A tyrosine sits in a loop of SufU, close to an arginine and next to a helical surface that mixes hydrophobic and acidic side chains. That site, on the Fe-S cluster assembly sulfur transfer protein from Mesoaciditogaceae, is the target for a 117-residue nanobody.

Target sequence: MRDFSDLYAEIIMDHQKHPRNFGTLPIFDKEVQMTNSSCGDQISLQVKFEDGKIKDIKFKGMGCAISMASASVMTELLKGTDVNEAKRISSEFIEMVTNGKAPVDDLKDAQVFSGVSKYPMRVKCATLAWHAVQKALSD

Starting nanobody: DVQLVESGGGVVQPGGSLRLSCVASGYIYGIWFIGWYRQAPGKEREKVAHIESDGTTNYADSAKGRFTISRDESKNTVYLQMNSLRPEDTAAYYCRAFVFDRIKLYWGQGTLVTVSS

Co-folded model of the target and the binder:
Amino acid sequence: MRDFSDLYAEIIMDHQKHPRNFGTLPIFDKEVQMTNSSCGDQISLQVKFEDGKIKDIKFKGMGCAISMASASVMTELLKGTDVNEAKRISSEFIEMVTNGKAPVDDLKDAQVFSGVSKYPMRVKCATLAWHAVQKALSD
Amino acid sequence: DVQLVESGGGVVQPGGSLRLSCVASGYIYGIWFIGWYRQAPGKEREKVAHIESDGTTNYADSAKGRFTISRDESKNTVYLQMNSLRPEDTAAYYCRAFVFDRIKLYWGQGTLVTVSS
């Protein structure tokens, strides 16, 4: 696997500067609020389902740049996906960041966070949105 | 407010050696990678080498076998040892770092390397 450090930095910077799906939904099926008590990051996530898929997803939050960029990537990646696949992809992301597991191809742009596992204090920042979506997808 | 300060540039003859230094100061927590870019007159800025937080190095093809990047984390300093210098290595050499906690790229002001007889 080749080193793409410059490309990864550009992708993360773009998501931080231009967060996708930032805001609220007029109609939603699930709303999840989650706080990382260690660093005070907060996320509010709203999800609309249709035909077993994530039809629409929006987030708002207060936190560090890492949590904002990660939420942006998560919503862009999972919007339009099957709910079961979204659960699996979210688990893969959490394993990659928490335990240093090599990223699977389905993570696409989310694999830019693979280096976070080297910074344990930032793992919770990077995974907050992904834990929130797992909660939203669990009944 | 990360600052990168380069030093060690100068004038050398073909075949000579130089060692460049880049000292990082200010808020340096969480540097993911740091390295060297160069820009020759009339050319686009290009990567020379970088080193990641875990010590993994990456070299441009033009640098392999002649240049060595190294890092002294206790001094927040990155070095570029340049051997077997050629006239085409003449350029301004810039230190560049990506700081993860800020999600931001920082550049130094550059140090000039001239290789000529």

The structures and binding effects here, however plausible, are computed rather than measured. Numbering runs sequentially along each chain, with no antibody scheme. Every swap is in the nanobody, and each design is compared with the parent sequence, meaning the best one so far.

The first design is S53N/L105W. Ser53 in CDR2 grazes the target's Lys118 and Tyr119, while Leu105 in CDR3 rests on its Met13. The pair is predicted to diminish binding sharply. No reliable complex emerges, so although tryptophan may be too bulky here, neither swap can be singled out.

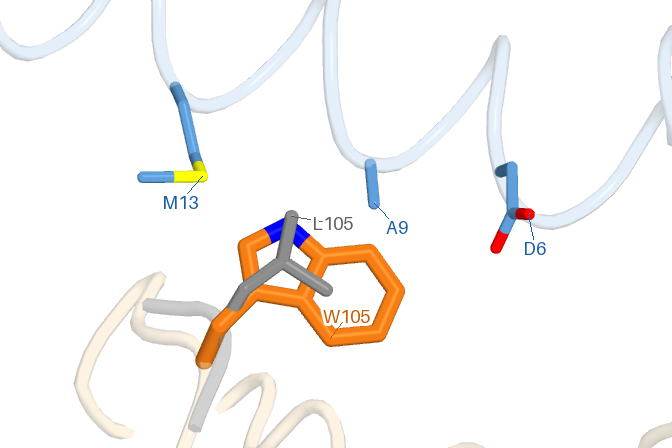
L105W near target Asp6, Ala9 and Met13, with the old side chain gray, the new one orange and target residues blue. Dashes in these pictures mark polar contacts in a single prediction; a bond that most other predictions lack is treated as absent in the text.

F100I replaces a CDR3 phenylalanine lying against the target's Ile66 and Val116. Binding is predicted to diminish. The pose becomes uncertain, perhaps because a smaller, branched side chain cannot cover the same hydrophobic surface.

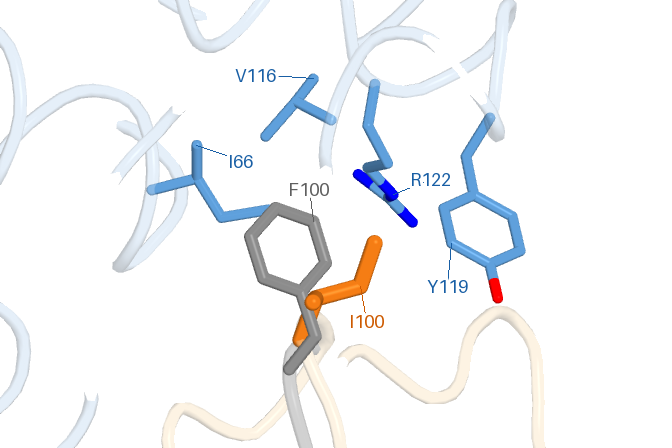
F100I with target Ile66, Val116, Tyr119 and Arg122.

G30L adds a side chain in CDR1, where glycine only brushes the target's Tyr119. This is predicted to boost binding, and it becomes the parent sequence. Leu30 meets target Tyr119 and Arg122, and the neighboring nanobody Tyr29 now reaches Arg122 too. Leucine probably covers surface that glycine leaves bare.

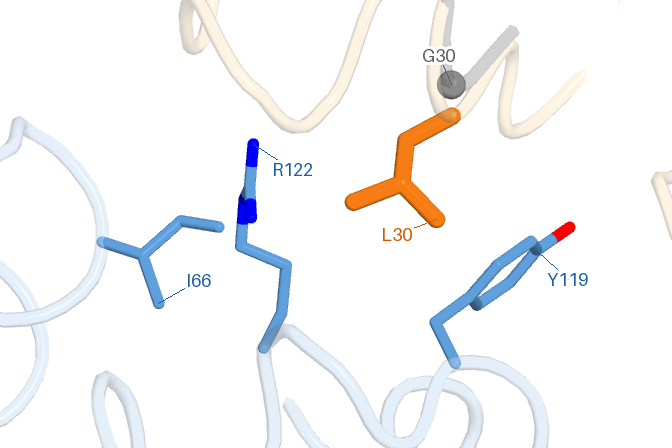
G30L with target Ile66, Tyr119 and Arg122.

F100L/I103V changes two CDR3 residues. Phe100 now touches target Ile12, Ile66, Phe113 and Val116, and Ile103 touches Ile12, Met13, Gln16 and Ala65. Together the swaps are predicted to diminish binding. Val103 keeps those partners and adds Ile66, but Leu100 meets only Ile66 and Tyr119, and nanobody Tyr29 leaves Arg122. Either smaller side chain could be responsible.

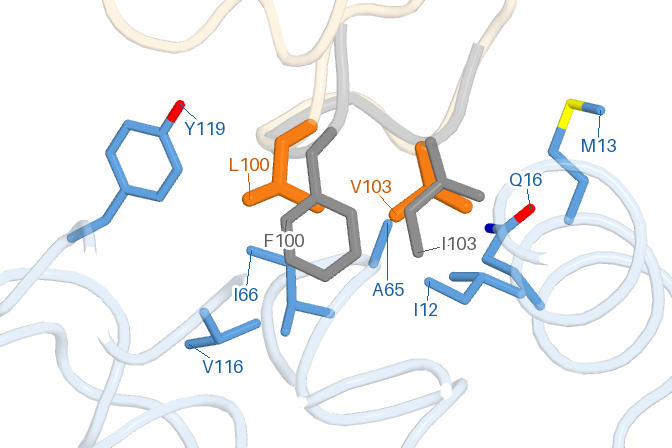
F100L/I103V with target Ile12, Met13, Gln16, Ala65, Ile66, Val116 and Tyr119.

D101A removes the CDR3 aspartate that lies against the target's Arg122 and forms a salt bridge with it. The swap is predicted to diminish binding greatly. Alanine makes only glancing contact with Ile66 and Arg122, and the lost charge pair is the likely cause.

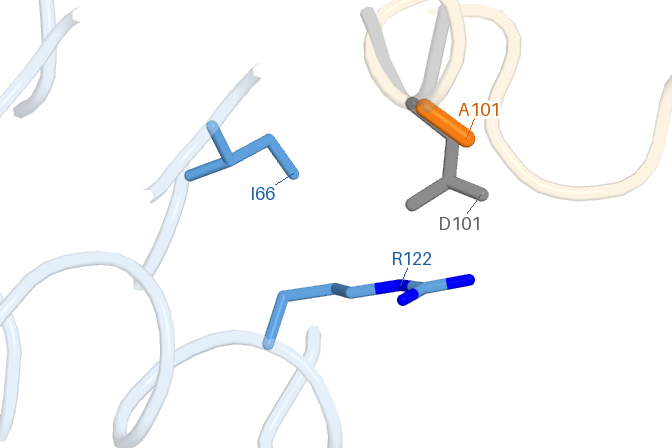
D101A with target Ile66 and Arg122.

In L30M/K104I, the outgoing leucine sits on target Tyr119 and Arg122, while the CDR3 lysine hardly reaches Met13. The combination is predicted to boost binding, so both swaps carry forward. Met30 extends to target Ile66, nanobody Trp32 gains Val112, and Ile104 has no lasting contact. Methionine's longer reach is a plausible explanation, though this design does not isolate it.

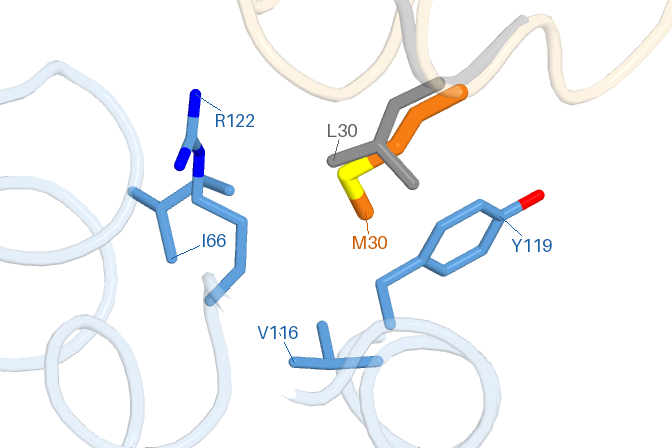
L30M with target Ile66, Val116, Tyr119 and Arg122.

M30E/F33Y alters CDR1, where Met30 covers target Ile66, Tyr119 and Arg122, and Phe33 covers Ser5 and Ala9. These swaps are predicted to diminish binding severely, and no dependable pose remains. Glutamate might dislike the partly hydrophobic surface despite the nearby arginine, or the tyrosine hydroxyl might not fit.

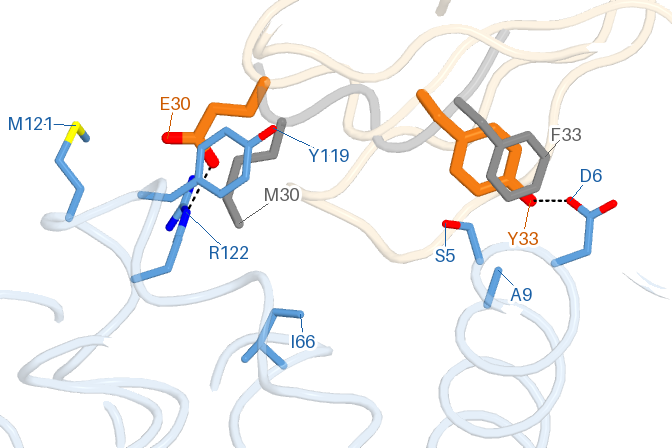
M30E/F33Y with target Ser5, Asp6, Ala9, Ile66, Tyr119 and Arg122.

I103V on its own trims the side chain nestled among target Ile12, Met13, Gln16 and Ala65. Binding is predicted to diminish steeply. The complex cannot be placed with confidence, which suggests that even one methylene matters here.

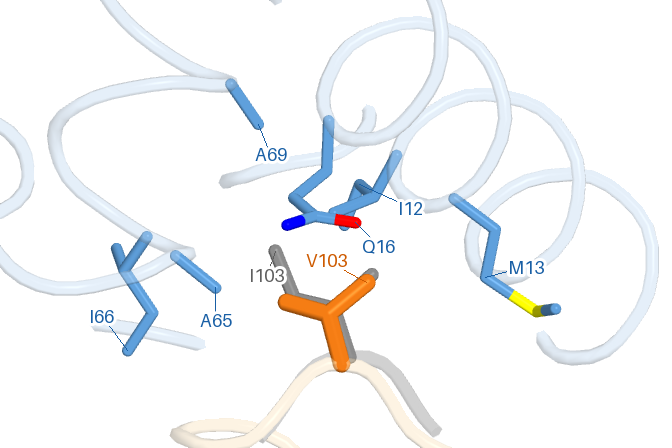
I103V with target Ile12, Met13, Gln16, Ala65, Ile66 and Ala69.

Next is N58Y/I104R. Asn58 in CDR2 lies against the target's Asp3, while Ile104 has no regular partner. The pair is predicted to boost binding and joins the parent sequence. Tyr58 stays on Asp3, and Arg104 skims Met13. Elsewhere, nanobody Trp32 gains Ser5 and Tyr37 hydrogen-bonds to Asp6, while His50 loses its hydrogen bond to Asp3. A broader ring or a more soluble residue at 104 could help, but their effects cannot be separated.

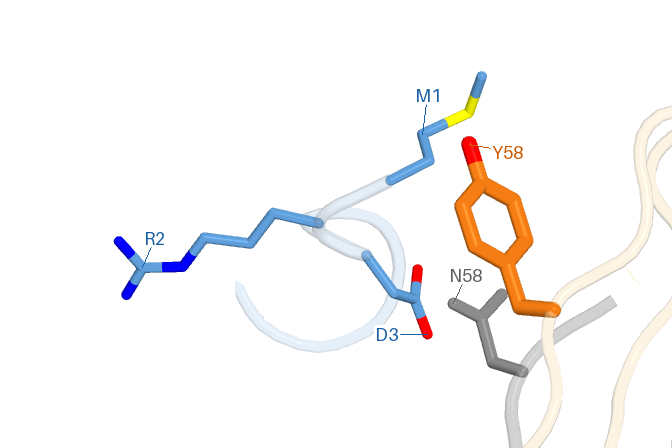
N58Y with target Met1, Arg2 and Asp3.

D101A returns in this background, again replacing the salt-bridge partner of target Arg122. It is predicted to diminish binding heavily. Ala101 just brushes Ala65, Ile66 and Arg122, and nanobody Trp32 slips off Ser5 and Ala9. The same result in two backgrounds strengthens the case for a negative charge here.

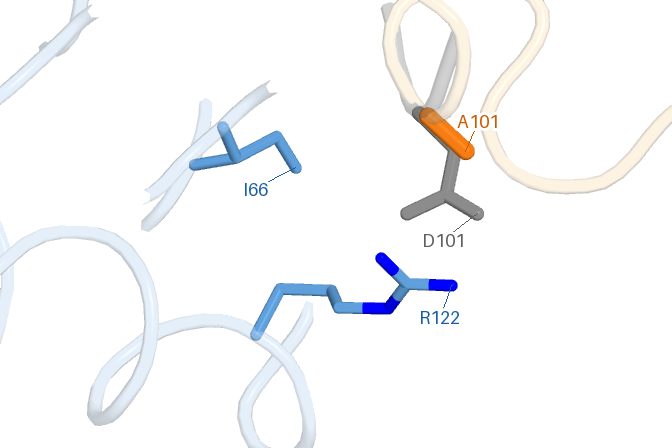
D101A with target Ile66 and Arg122.

I103L/L105V changes the isoleucine that contacts target Ile12, Met13, Gln16 and Ala65, along with the leucine on Met13. This design is predicted to diminish binding by a wide margin. Val105 retains Met13 but Leu103 loses it, and in CDR1, Tyr29, Met30 and Trp32 give up Arg122, Ile66 and Ser5 respectively. Different branching at 103 may shift the fit, although the valine could contribute.

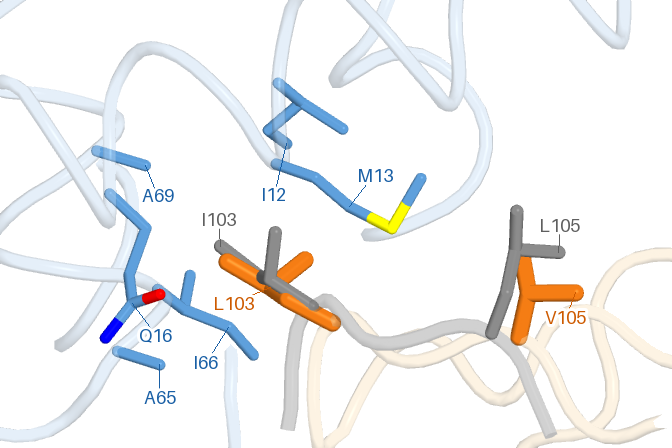
I103L/L105V with target Ile12, Met13, Gln16, Ala65, Ile66 and Ala69.

F33W/F100P replaces one phenylalanine on target Ser5 and Ala9 and another on Ile66, Phe113 and Val116. Predicted binding diminishes drastically, with no trustworthy pose. Tryptophan may crowd the helix, while proline removes an aromatic ring and constrains the CDR3 backbone. Either might be enough.

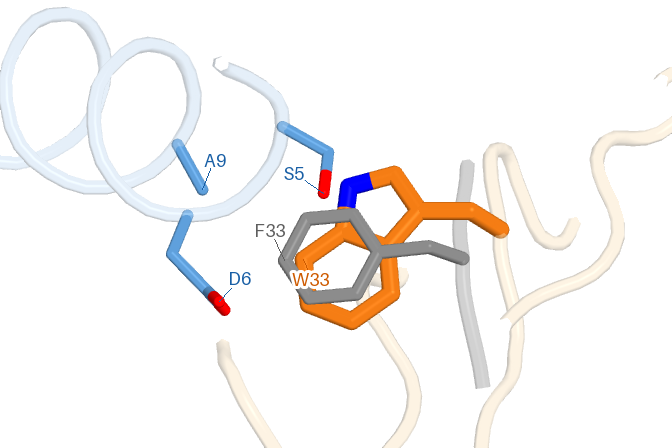
F33W with target Ser5, Asp6 and Ala9.

I103V is tried on the current parent sequence, where isoleucine still meets target Ile12, Met13, Gln16 and Ala65. Once more it is predicted to diminish binding strongly. This time there is a pose, with valine keeping those partners and adding Ile66, while nanobody Met30 loses Ile66 and Trp32 loses Ser5 and Tyr8. Valine's own contacts do not explain the drop, but a shorter side chain may seat the whole nanobody differently.

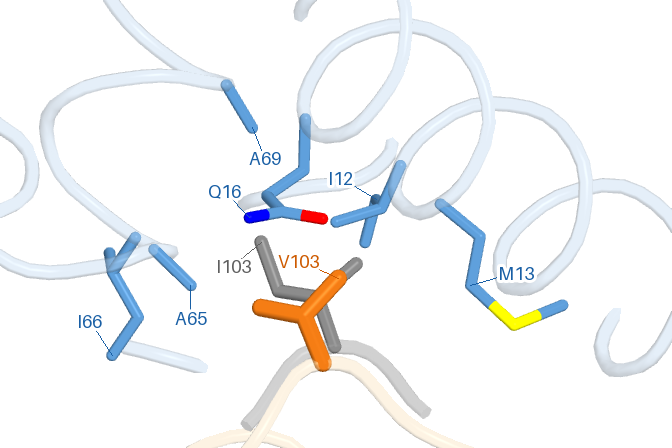
I103V with target Ile12, Met13, Gln16, Ala65, Ile66 and Ala69.

M30G takes away the side chain spanning target Ile66, Tyr119 and Arg122. The swap is predicted to diminish binding substantially. Glycine scarcely reaches Tyr119, and nanobody Tyr29 loses both Tyr119 and Arg122. New hydrogen bonds to Tyr119 from the nanobody's Ser53 and Ile31 backbone apparently cannot replace that packing.

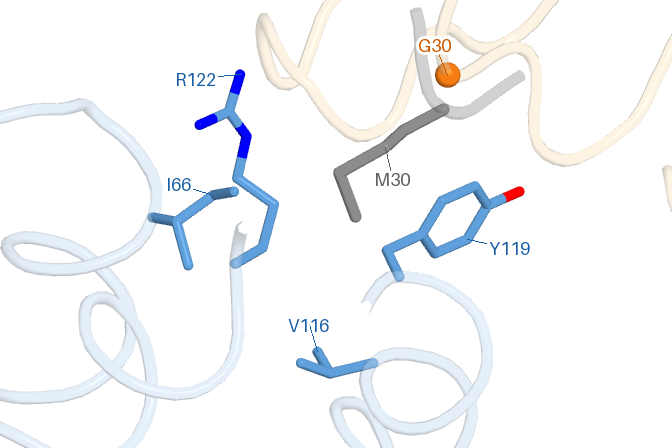
M30G with target Ile66, Val116, Tyr119 and Arg122.

Y58L/R104K exchanges the tyrosine on target Asp3 and the arginine that skims Met13. Binding is predicted to stay about level, and the parent sequence is kept. Leu58 has no consistent contact, Lys104 behaves much like arginine, and nanobody Lys47 loses a salt bridge to Asp3. This edge of the interface seems tolerant.

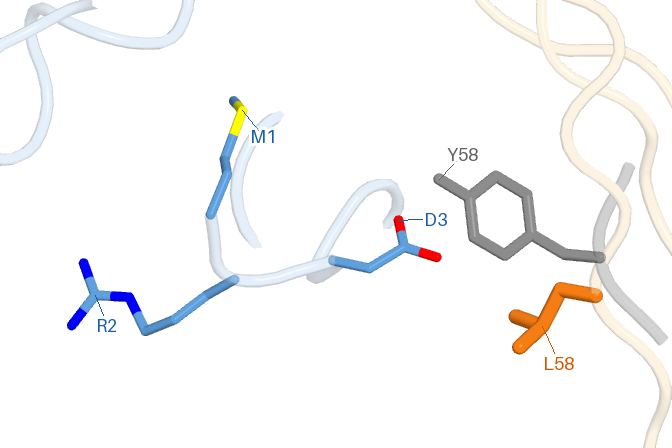
Y58L with target Met1, Arg2 and Asp3.

I103F puts a ring where isoleucine meets target Ile12, Met13, Gln16 and Ala65. It is predicted to diminish binding markedly. Phenylalanine keeps those contacts and adds Ile66 and Ala69, yet nanobody Trp32 comes away from Ser5 and Ala9. Taken with valine and leucine, this suggests that shape matters more here than touching extra residues.

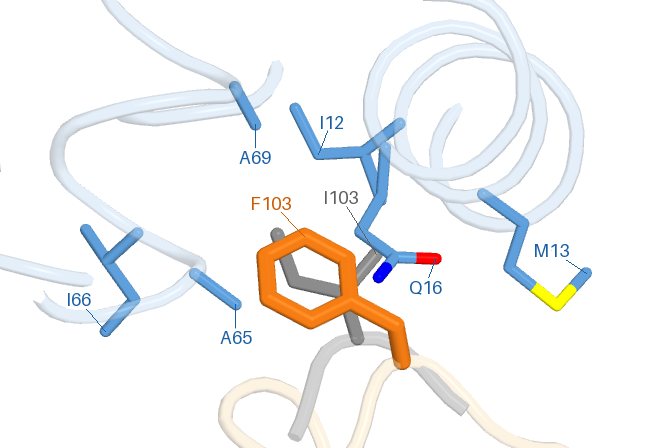
I103F with target Ile12, Met13, Gln16, Ala65, Ile66 and Ala69.

L105S replaces the leucine on target Met13 with a small polar residue. The change is predicted to boost binding and enters the parent sequence. Serine still contacts Met13, while nanobody Arg96 gains a salt bridge to Glu10, Ile103 reaches Ile66 and Tyr37 settles against Asp6. Nanobody Glu52 loses its hydrogen bond to Ser5. Less bulk may let CDR3 sit more snugly.

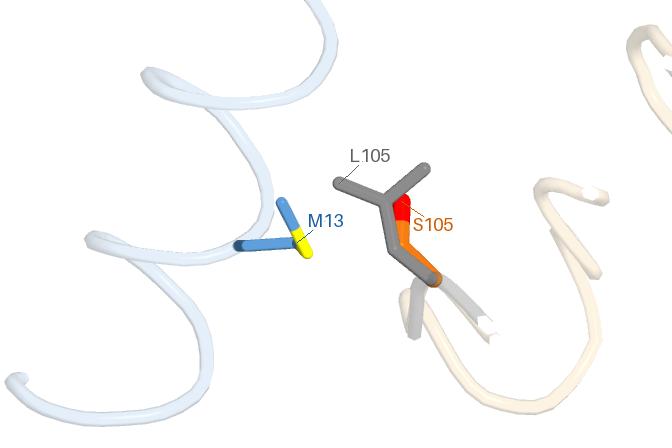
L105S with target Met13.

Y29S removes the CDR1 ring lying against target Tyr119 and Arg122. Binding is predicted to diminish considerably. Serine holds no stable contact, nanobody Met30 loses Ile66, and Trp32 loses Ser5 and Ala9. The ring probably helps brace CDR1 against the target loop.

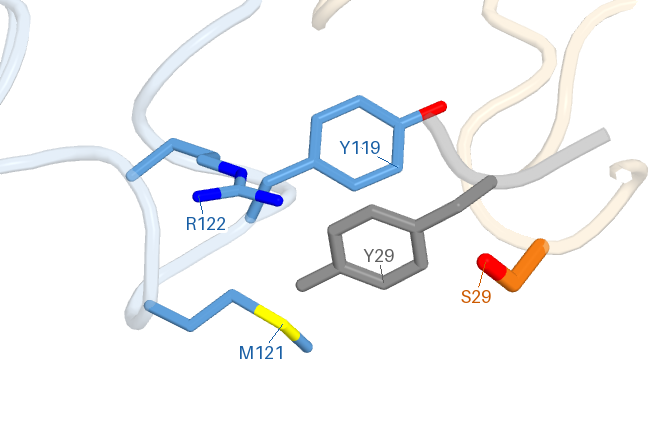
Y29S with target Tyr119, Met121 and Arg122.

The best design overall is the one that introduces L105S, and it differs from the start by G30M/N58Y/K104R/L105S. Its modelled interface is confident, and it is predicted to bind far better than the starting nanobody.

Final sequence: DVQLVESGGGVVQPGGSLRLSCVASGYIYMIWFIGWYRQAPGKEREKVAHIESDGTTYYADSAKGRFTISRDESKNTVYLQMNSLRPEDTAAYYCRAFVFDRIRSYWGQGTLVTVSS

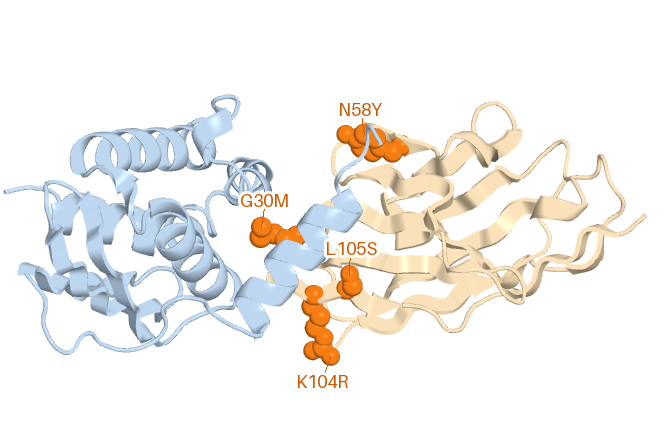
The final complex, with the target pale blue, the nanobody pale orange and side chains that differ from the start as orange spheres.

For this target, the predictions favor a closely fitted hydrophobic center. Nanobody position 103 wants isoleucine against target Ile12, Met13, Gln16, Ala65, Ile66 and Ala69. Position 100 does best as phenylalanine over Ile66, Val112, Phe113 and Val116. Around the target's Tyr119 and Arg122, the favored arrangement is tyrosine at 29, a long hydrophobic residue such as methionine at 30, and aspartate at 101 for the salt bridge.

The nanobody's Trp32, Phe33 and Phe98 cover the target helix around Ala9, while Lys47 and Arg96 pair with its acidic Asp3, Asp6 and Glu10. None of these is swapped alone, so their individual importance is less certain. Serine suits position 105, and positions 58 and 104 appear to allow some choice.

The predictions argue against resizing Ile103, removing the ring at 29 or 100, leaving glycine at 30, or neutralizing Asp101. Enlarging Phe33 and placing glutamate at 30 or tryptophan at 105 also look risky, though that evidence comes only from paired swaps.